The target was a bacterial lipocalin-like domain-containing protein.

Target sequence: MIDQLCTAHEADGAPLVPLRLEMAMKRRARHLAALAAVLSAGCSGAPRQELAPDAEALVGVWRVDLRPTPDAEPYYQEFIVEGVEGDTIRGTFYGTPIEHGRINTDWGQVRFAFTTADGSGPYNTSGVLSGTRVQGTTHSLGRRFLAVWSAERTP

Starting nanobody, numbered sequentially along the chain: QVQLQESGGGLVQAGGSLRLSCAASGITSNDYIAAWYRQTPGKQRERIAIILSGGNTDYVDSVKGRFTISRDDAKNTMYLQMNSLIPEDTAVYYCNLKLILGSTVEEFWGRGTQVTVSS

A model of the two together, with the target as the first chain:
Amino acid sequence: MIDQLCTAHEADGAPLVPLRLEMAMKRRARHLAALAAVLSAGCSGAPRQELAPDAEALVGVWRVDLRPTPDAEPYYQEFIVEGVEGDTIRGTFYGTPIEHGRINTDWGQVRFAFTTADGSGPYNTSGVLSGTRVQGTTHSLGRRFLAVWSAERTP
Amino acid sequence: QVQLQESGGGLVQAGGSLRLSCAASGITSNDYIAAWYRQTPGKQRERIAIILSGGNTDYVDSVKGRFTISRDDAKNTMYLQMNSLIPEDTAVYYCNLKLILGSTVEEFWGRGTQVTVSS
């Protein structure tokens, strides 16, 4: 059975309040220094460093190649990202509205996942924006296969 | 019910311009994808321009830089500005709406308008 000593985890003697205050003060100093550096650069036009990837880069029309094997003929479908709002994504995949769409940018890339469905049952899709391409998988729960695909902006 | 009405087609000299309009009636939401298609006899209808509900656009290469799709959500009207027209642009032009309704998409087509570009 689960150990009853798990409740002692909160009494490990490391108070979080002083550490959280130190982290907040370090973050404020870092923001002030970055702002001051930008202001002292003046009108040189030097761009600010973008530390997190921009989820808006996913918005648009993507041509998805859903070929069944690497040596098969291409099988093109559309992935349309209508918008990104917070950590959500909306649009269509394979002509079907995206449901439960999520985006995560905390790991250095734009990553996403969503669900679609048709008469064969639900599909779970996940992917990542890598440069100018999207790499993804689509897992058919009804027919129980995994499609591996890539996408590029339509010409 | 949703109805689409195109206008602005006609005969134009090569190098000229036209502006097509597509008025939508019966629309209750701006959550739609709008597009222009064109078709020459004996060929399949080709999507040439698309505009997303957030305003992002895309074009096929043959019209990129010459055509501009836009939308006016207050008037429920979509436009195609066609500049630097060439004889190869001669076709019937159709507007298309895909209305996103929860888990479904409803698609609507206009009746089409003829554009003829003379050399």

All structures and outcomes described here were predicted by a model, and none was measured in an experiment.

## Mutant 1: Asn56Leu

In the starting nanobody, Asn56 of CDR2 rested against Val59 in a target loop. Replacing it with leucine gave a large predicted loss. The mutant could not be placed reliably on the target and was dropped. A hydrophobic residue would ordinarily suit a valine neighbor, so the original contact did not explain the result.

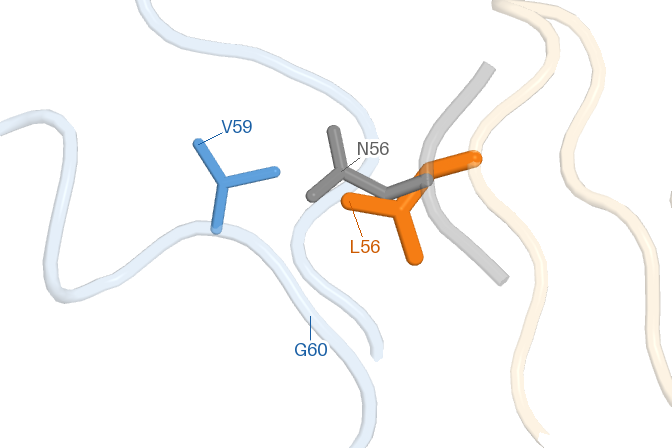
Asn56Leu near target Val59 and Gly60, with the old side chain in gray, the new one in orange and target residues in blue. Dashes in these pictures mark polar contacts in a single prediction; a bond that most other predictions lack is treated as absent in the text.

## Mutant 2: Leu52Lys

Leu52, also in CDR2, lay across the target's strand residues Gly60, Ile80 and Glu82. Lysine here was predicted to diminish binding sharply, and no dependable binding mode emerged. Although lysine could in principle pair with Glu82, the spot probably needed leucine's compact, nonpolar shape against Gly60 and Ile80.

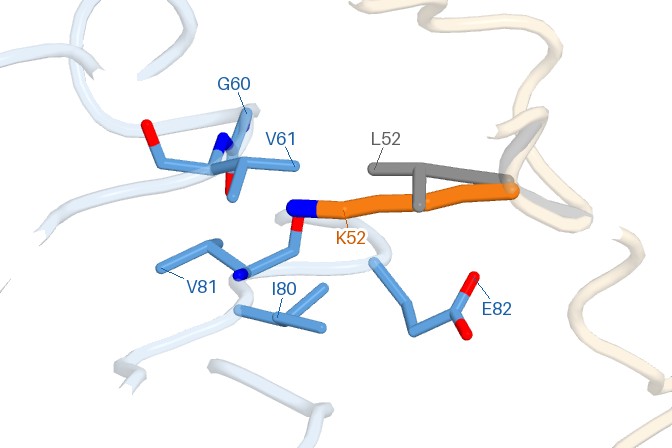
Leu52Lys, overlaid on the parent's pose, with target Gly60, Val61, Ile80, Val81 and Glu82.

## Mutant 3: Asp31Asn

Asp31 in CDR1 formed a salt bridge with the target's Arg90. Its uncharged counterpart, asparagine, was predicted to be harmless but no improvement, so the parent stayed. Asn31 only grazed Arg90, which suggested that the salt bridge had contributed little.

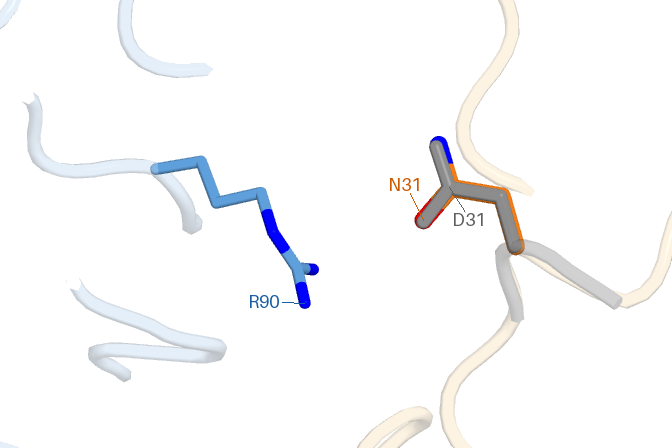
Asp31Asn beside target Arg90.

## Mutant 4: Lys98Tyr

Lys98 in CDR3 had no persistent contact with the target. Tyrosine in its place was computed to be highly unfavorable, leaving the position of the nanobody uncertain. No direct contact accounted for this, though the aromatic ring may have disturbed the conformation of CDR3.

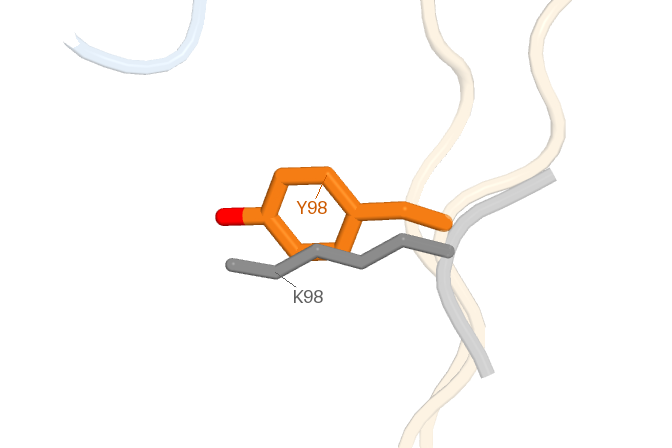
Lys98Tyr, with no target residue near enough to be drawn.

## Mutant 5: Leu52His

Histidine was next substituted for the binder's Leu52, which covered target Gly60, Ile80 and Glu82. The mutant badly underperformed in silico and yielded no trustworthy complex. Like lysine, histidine brought polar nitrogen atoms to a partly hydrophobic surface, and its flat ring probably fitted less well than leucine.

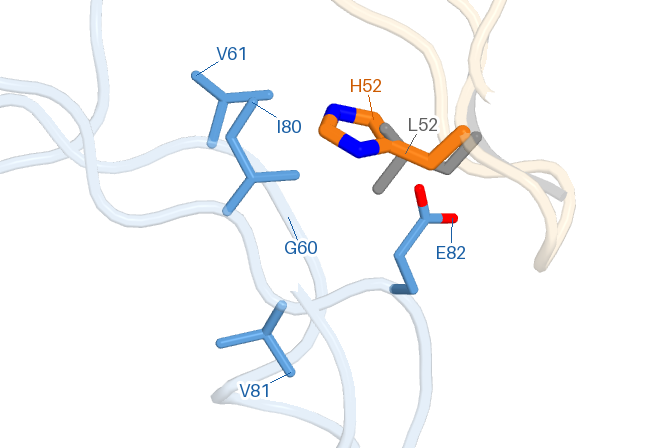
Leu52His, overlaid on the parent's pose, with target Gly60, Val61, Ile80, Val81 and Glu82.

## Mutant 6: Asp31Tyr

The binder's Asp31, salt-bridged to target Arg90, was changed to tyrosine. This produced a predicted gain, and the mutant became the parent. Tyr31 leaned against the target's Glu82 and formed a hydrogen bond with the backbone of Gly91. A broad ring and a polar group with longer reach apparently offered more than the charge pair that asparagine had already shown to be dispensable.

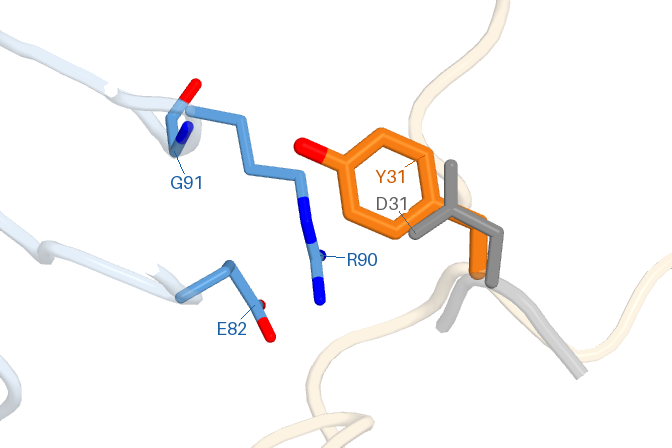
Asp31Tyr with target Glu82, Arg90 and Gly91.

## Mutant 7: Leu101Gly

Leu101 in CDR3 did not consistently touch the target. Removing its side chain was predicted to boost binding, and Gly101 was carried forward with Tyr31. The glycine merely brushed target Pro97, too lightly to explain the gain. Its backbone freedom may have helped CDR3 settle against the target.

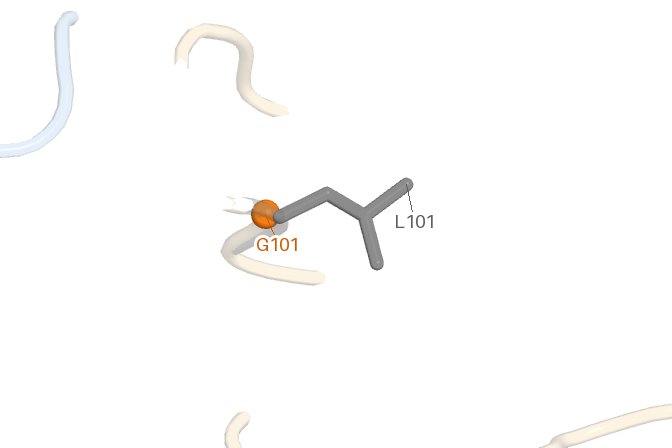
Leu101Gly, with no target residue within drawing range.

## Mutant 8: Ser103Tyr

Ser103 in CDR3 made glancing contact with Thr96 and Pro97 in a target loop. A large predicted loss followed its replacement with tyrosine, and the binding mode became unclear. Aromatic rings often stack well on proline, but this bulky, rigid one may have had no room beside the loop.

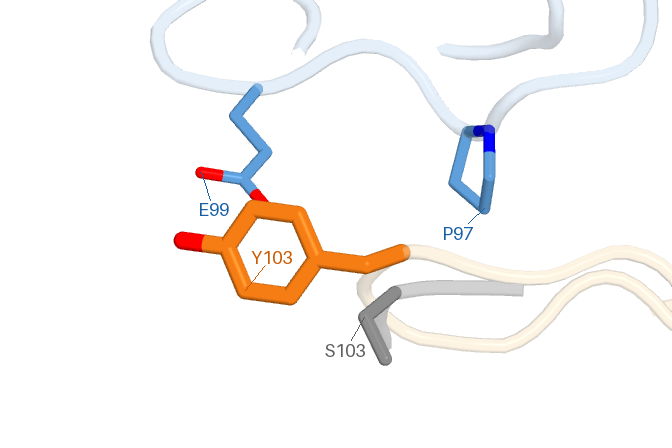
Ser103Tyr, overlaid on the parent's pose, near target Pro97 and Glu99.

## Mutant 9: Ile33Tyr/Leu52Ile

Both mutated binder residues touched target Ile80: Ile33 from CDR1, and Leu52 from CDR2, which also met Gly60 and Glu82. The pair was predicted to be very harmful, and the nanobody could no longer be positioned with confidence. A larger residue at 33 or a shifted branch point at 52 could have spoiled the fit around Ile80, but their effects could not be separated.

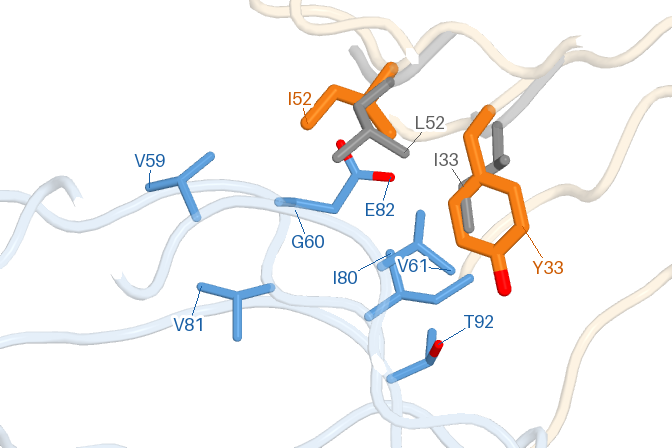
Ile33Tyr/Leu52Ile, overlaid on the parent's pose, with target residues including Gly60, Val61, Ile80 and Glu82.

## Mutant 10: Asp58Ser

Asp58 in CDR2 had been hydrogen-bonded to target Thr154 in the starting design, but only skimmed it in the current parent. Serine was computed to be neutral and was not retained. Ser58 formed a hydrogen bond with the Thr154 backbone. That bond, at the target's C-terminal tail, was probably too exposed to water to add much.

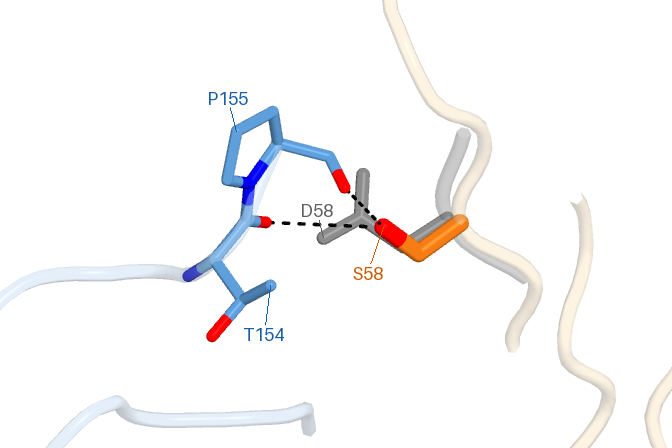
Asp58Ser beside target Thr154 and Pro155.

## Mutant 11: Tyr31Pro

Proline replaced the binder's Tyr31, which contacted target Glu82 and hydrogen-bonded to the Gly91 backbone. The mutant underperformed the parent in silico. Pro31 made no lasting contact with the target, although the binder's Ile33 now touched Glu82. That apparently did not make up for losing the tyrosine's ring and hydrogen bond.

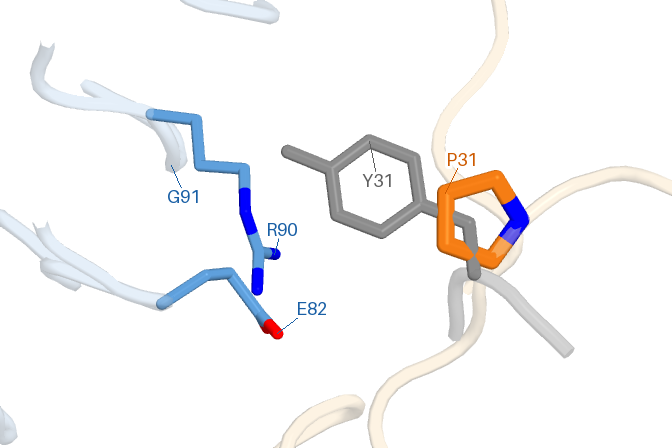
Tyr31Pro with target Glu82, Arg90 and Gly91.

## Mutant 12: Tyr31Lys

The same tyrosine, with its contacts to target Glu82 and Gly91, was exchanged for lysine. This was predicted to diminish binding, and Tyr31 stayed. Lys31 did not engage the target. The binder's Ile33 again picked up contact with Glu82, while its Ser53 lost a backbone hydrogen bond to that residue. As with proline, the missing ring and Gly91 bond were the likely cause, and repulsion from target Arg90 may have contributed.

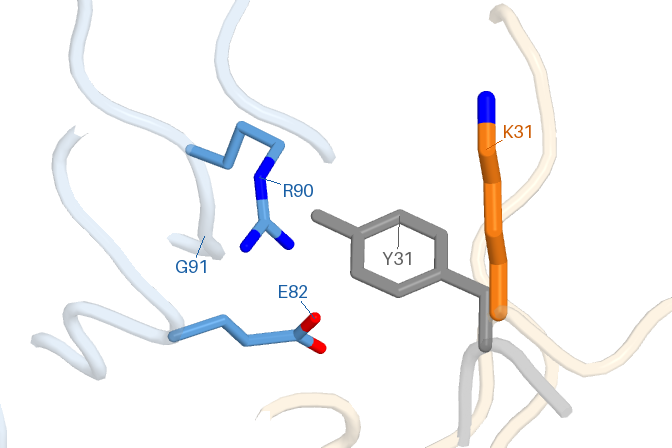
Tyr31Lys with target Glu82, Arg90 and Gly91.

## Mutant 13: Asn56Tyr/Ser103Lys

In the parent, Asn56 sat against target Val59, and Ser103 lightly touched target Thr96 and Pro97. The double mutant outperformed in silico and became the parent, adding both mutations to Tyr31 and Gly101. Tyr56 covered Gly60 as well as Val59, and Lys103 formed a salt bridge with the target's Glu99.

A flat ring can lie close over a glycine, which might explain why tyrosine was accepted at 56 when leucine was not. At 103, a slender, flexible lysine could reach an acidic partner where tyrosine may have been too bulky. Neither mutation was tested alone, so the predicted gain belonged to the pair.

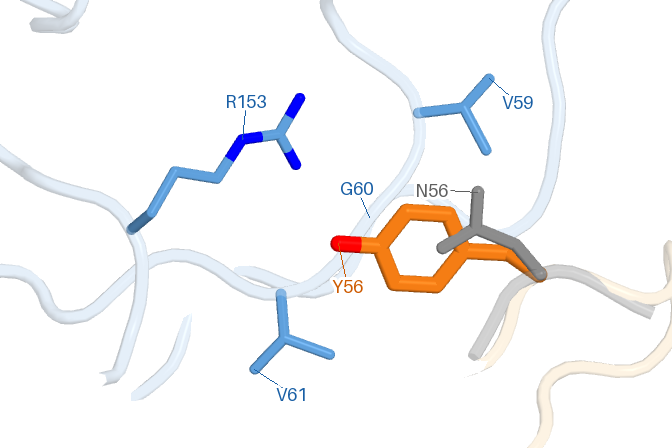
Asn56Tyr with target Val59, Gly60, Val61 and Arg153.

## Mutant 14: Ile50Ser

Ile50 in CDR2 made a hydrophobic contact with Val61 on a target strand. Shrinking it to serine was computed to be strongly unfavorable. The nanobody adopted a different pose, in which Ser50 had no stable contact with the target. The isoleucine had probably helped to anchor the original orientation, a role that a small polar residue could not fill.

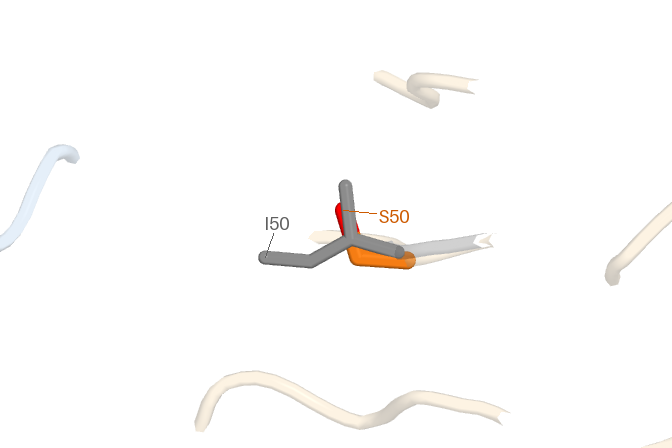
Ile50Ser, with the parent overlaid on the mutant's pose and no target residue close enough to be drawn.

## Mutant 15: Ile50Val/Ser53Gly

The binder's Ile50 touched target Val61. Ser53, also in CDR2, formed hydrogen bonds with target Glu82 and Arg90, and bonded to Glu82 through the backbone as well. Mutating both brought a large predicted loss, with no well-defined complex. Valine shortened the hydrophobic side chain and glycine removed the hydroxyl, so either or both could have been responsible.

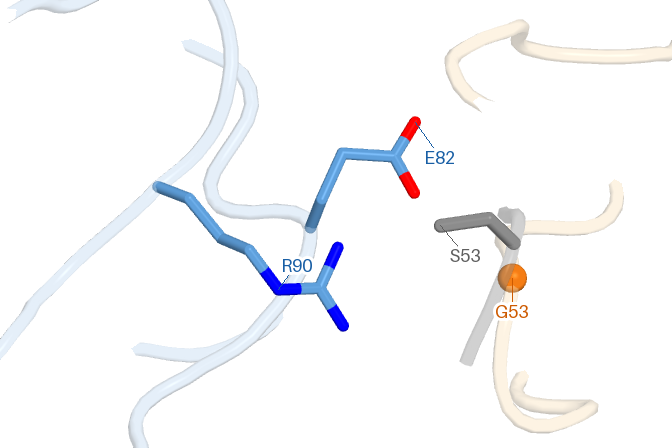
Ser53Gly, overlaid on the parent's pose, with target Glu82 and Arg90.

## Mutant 16: Tyr31Pro/Ile100Gln

In this parent, Tyr31 lay against target Glu82 and Arg90 and kept its hydrogen bond to the Gly91 backbone. Ile100 in CDR3 nestled against target Glu82, Thr92 and Pro97. Together the mutations were predicted to diminish binding severely, and no credible pose remained. Proline alone had caused a milder loss in an earlier parent, so putting polar glutamine in place of Ile100 may have added to the damage, though it was never tested separately.

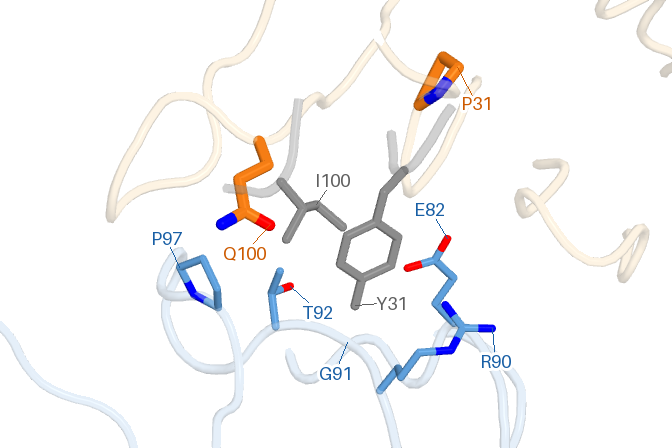
Tyr31Pro/Ile100Gln with target Glu82, Arg90, Gly91, Thr92 and Pro97.

## Mutant 17: Tyr56Asp/Val105Thr

The binder's Tyr56 covered target Val59 and Gly60, while Val105 in CDR3 rested on target Thr96 and Pro97. This mutant fell far below the parent in silico, and its placement was unreliable. Aspartate put a charge where the ring had been, and threonine swapped a methyl group for a hydroxyl. Both plausibly weakened nonpolar contacts, but their shares were unknown.

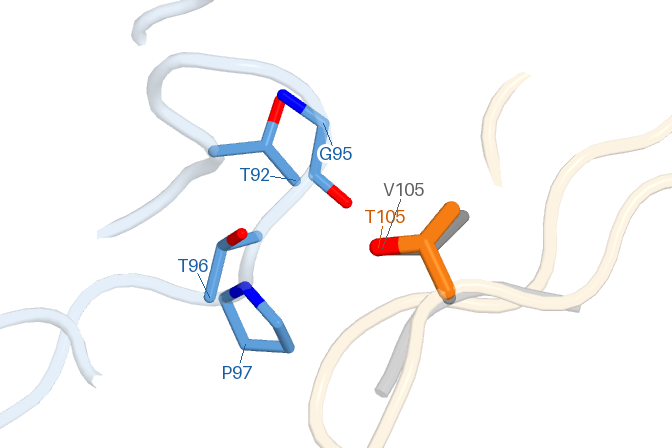
Val105Thr, overlaid on the parent's pose, with target Thr92, Gly95, Thr96 and Pro97.

## The final design

Mutant 13 was the best design overall, carrying Asp31Tyr/Asn56Tyr/Leu101Gly/Ser103Lys. It showed a large predicted gain over the starting nanobody, and its interface was modelled with confidence.

Final sequence: QVQLQESGGGLVQAGGSLRLSCAASGITSNYYIAAWYRQTPGKQRERIAIILSGGYTDYVDSVKGRFTISRDDAKNTMYLQMNSLIPEDTAVYYCNLKLIGGKTVEEFWGRGTQVTVSS

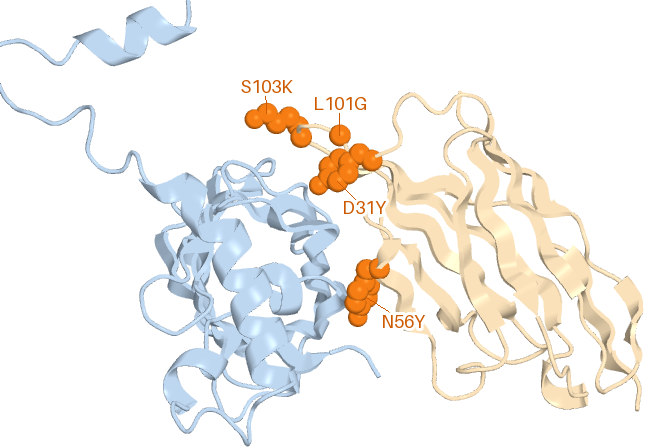
The final complex, with the target in pale blue, the binder in pale orange and the side chains that differ from the start as orange spheres.

## What the predictions favored

On the target's strands, the predictions favored closely fitted hydrophobic side chains: binder Ile50 on Val61, Leu52 over Gly60, Ile80 and Glu82, and Ile33 on Ile80. Around target Glu82 and Arg90, the best design had a small hydrogen-bonding serine at 53 and a tyrosine at 31 that also reached the Gly91 backbone. Toward the target's loops it presented nonpolar Ile100 and Val105 to Pro97, with a flexible glycine at 101, and an aromatic Tyr56 to Val59 and Gly60. Binder Lys103 paired with target Glu99, and framework Arg47, which was never varied, paired with Glu78. Support for the residues at 33, 53, 100 and 105, and for Tyr56 and Lys103, came only from contacts and double mutants.

The predictions disfavored lysine or histidine at binder position 52, serine at 50, leucine at 56, proline or lysine in place of Tyr31, and tyrosine at 98 or 103. Losing the Asp31 salt bridge or gaining a hydrogen bond at 58 made little computed difference. Overall, they favored keeping the hydrophobic contacts intact and adding well-placed rings and complementary charge around them.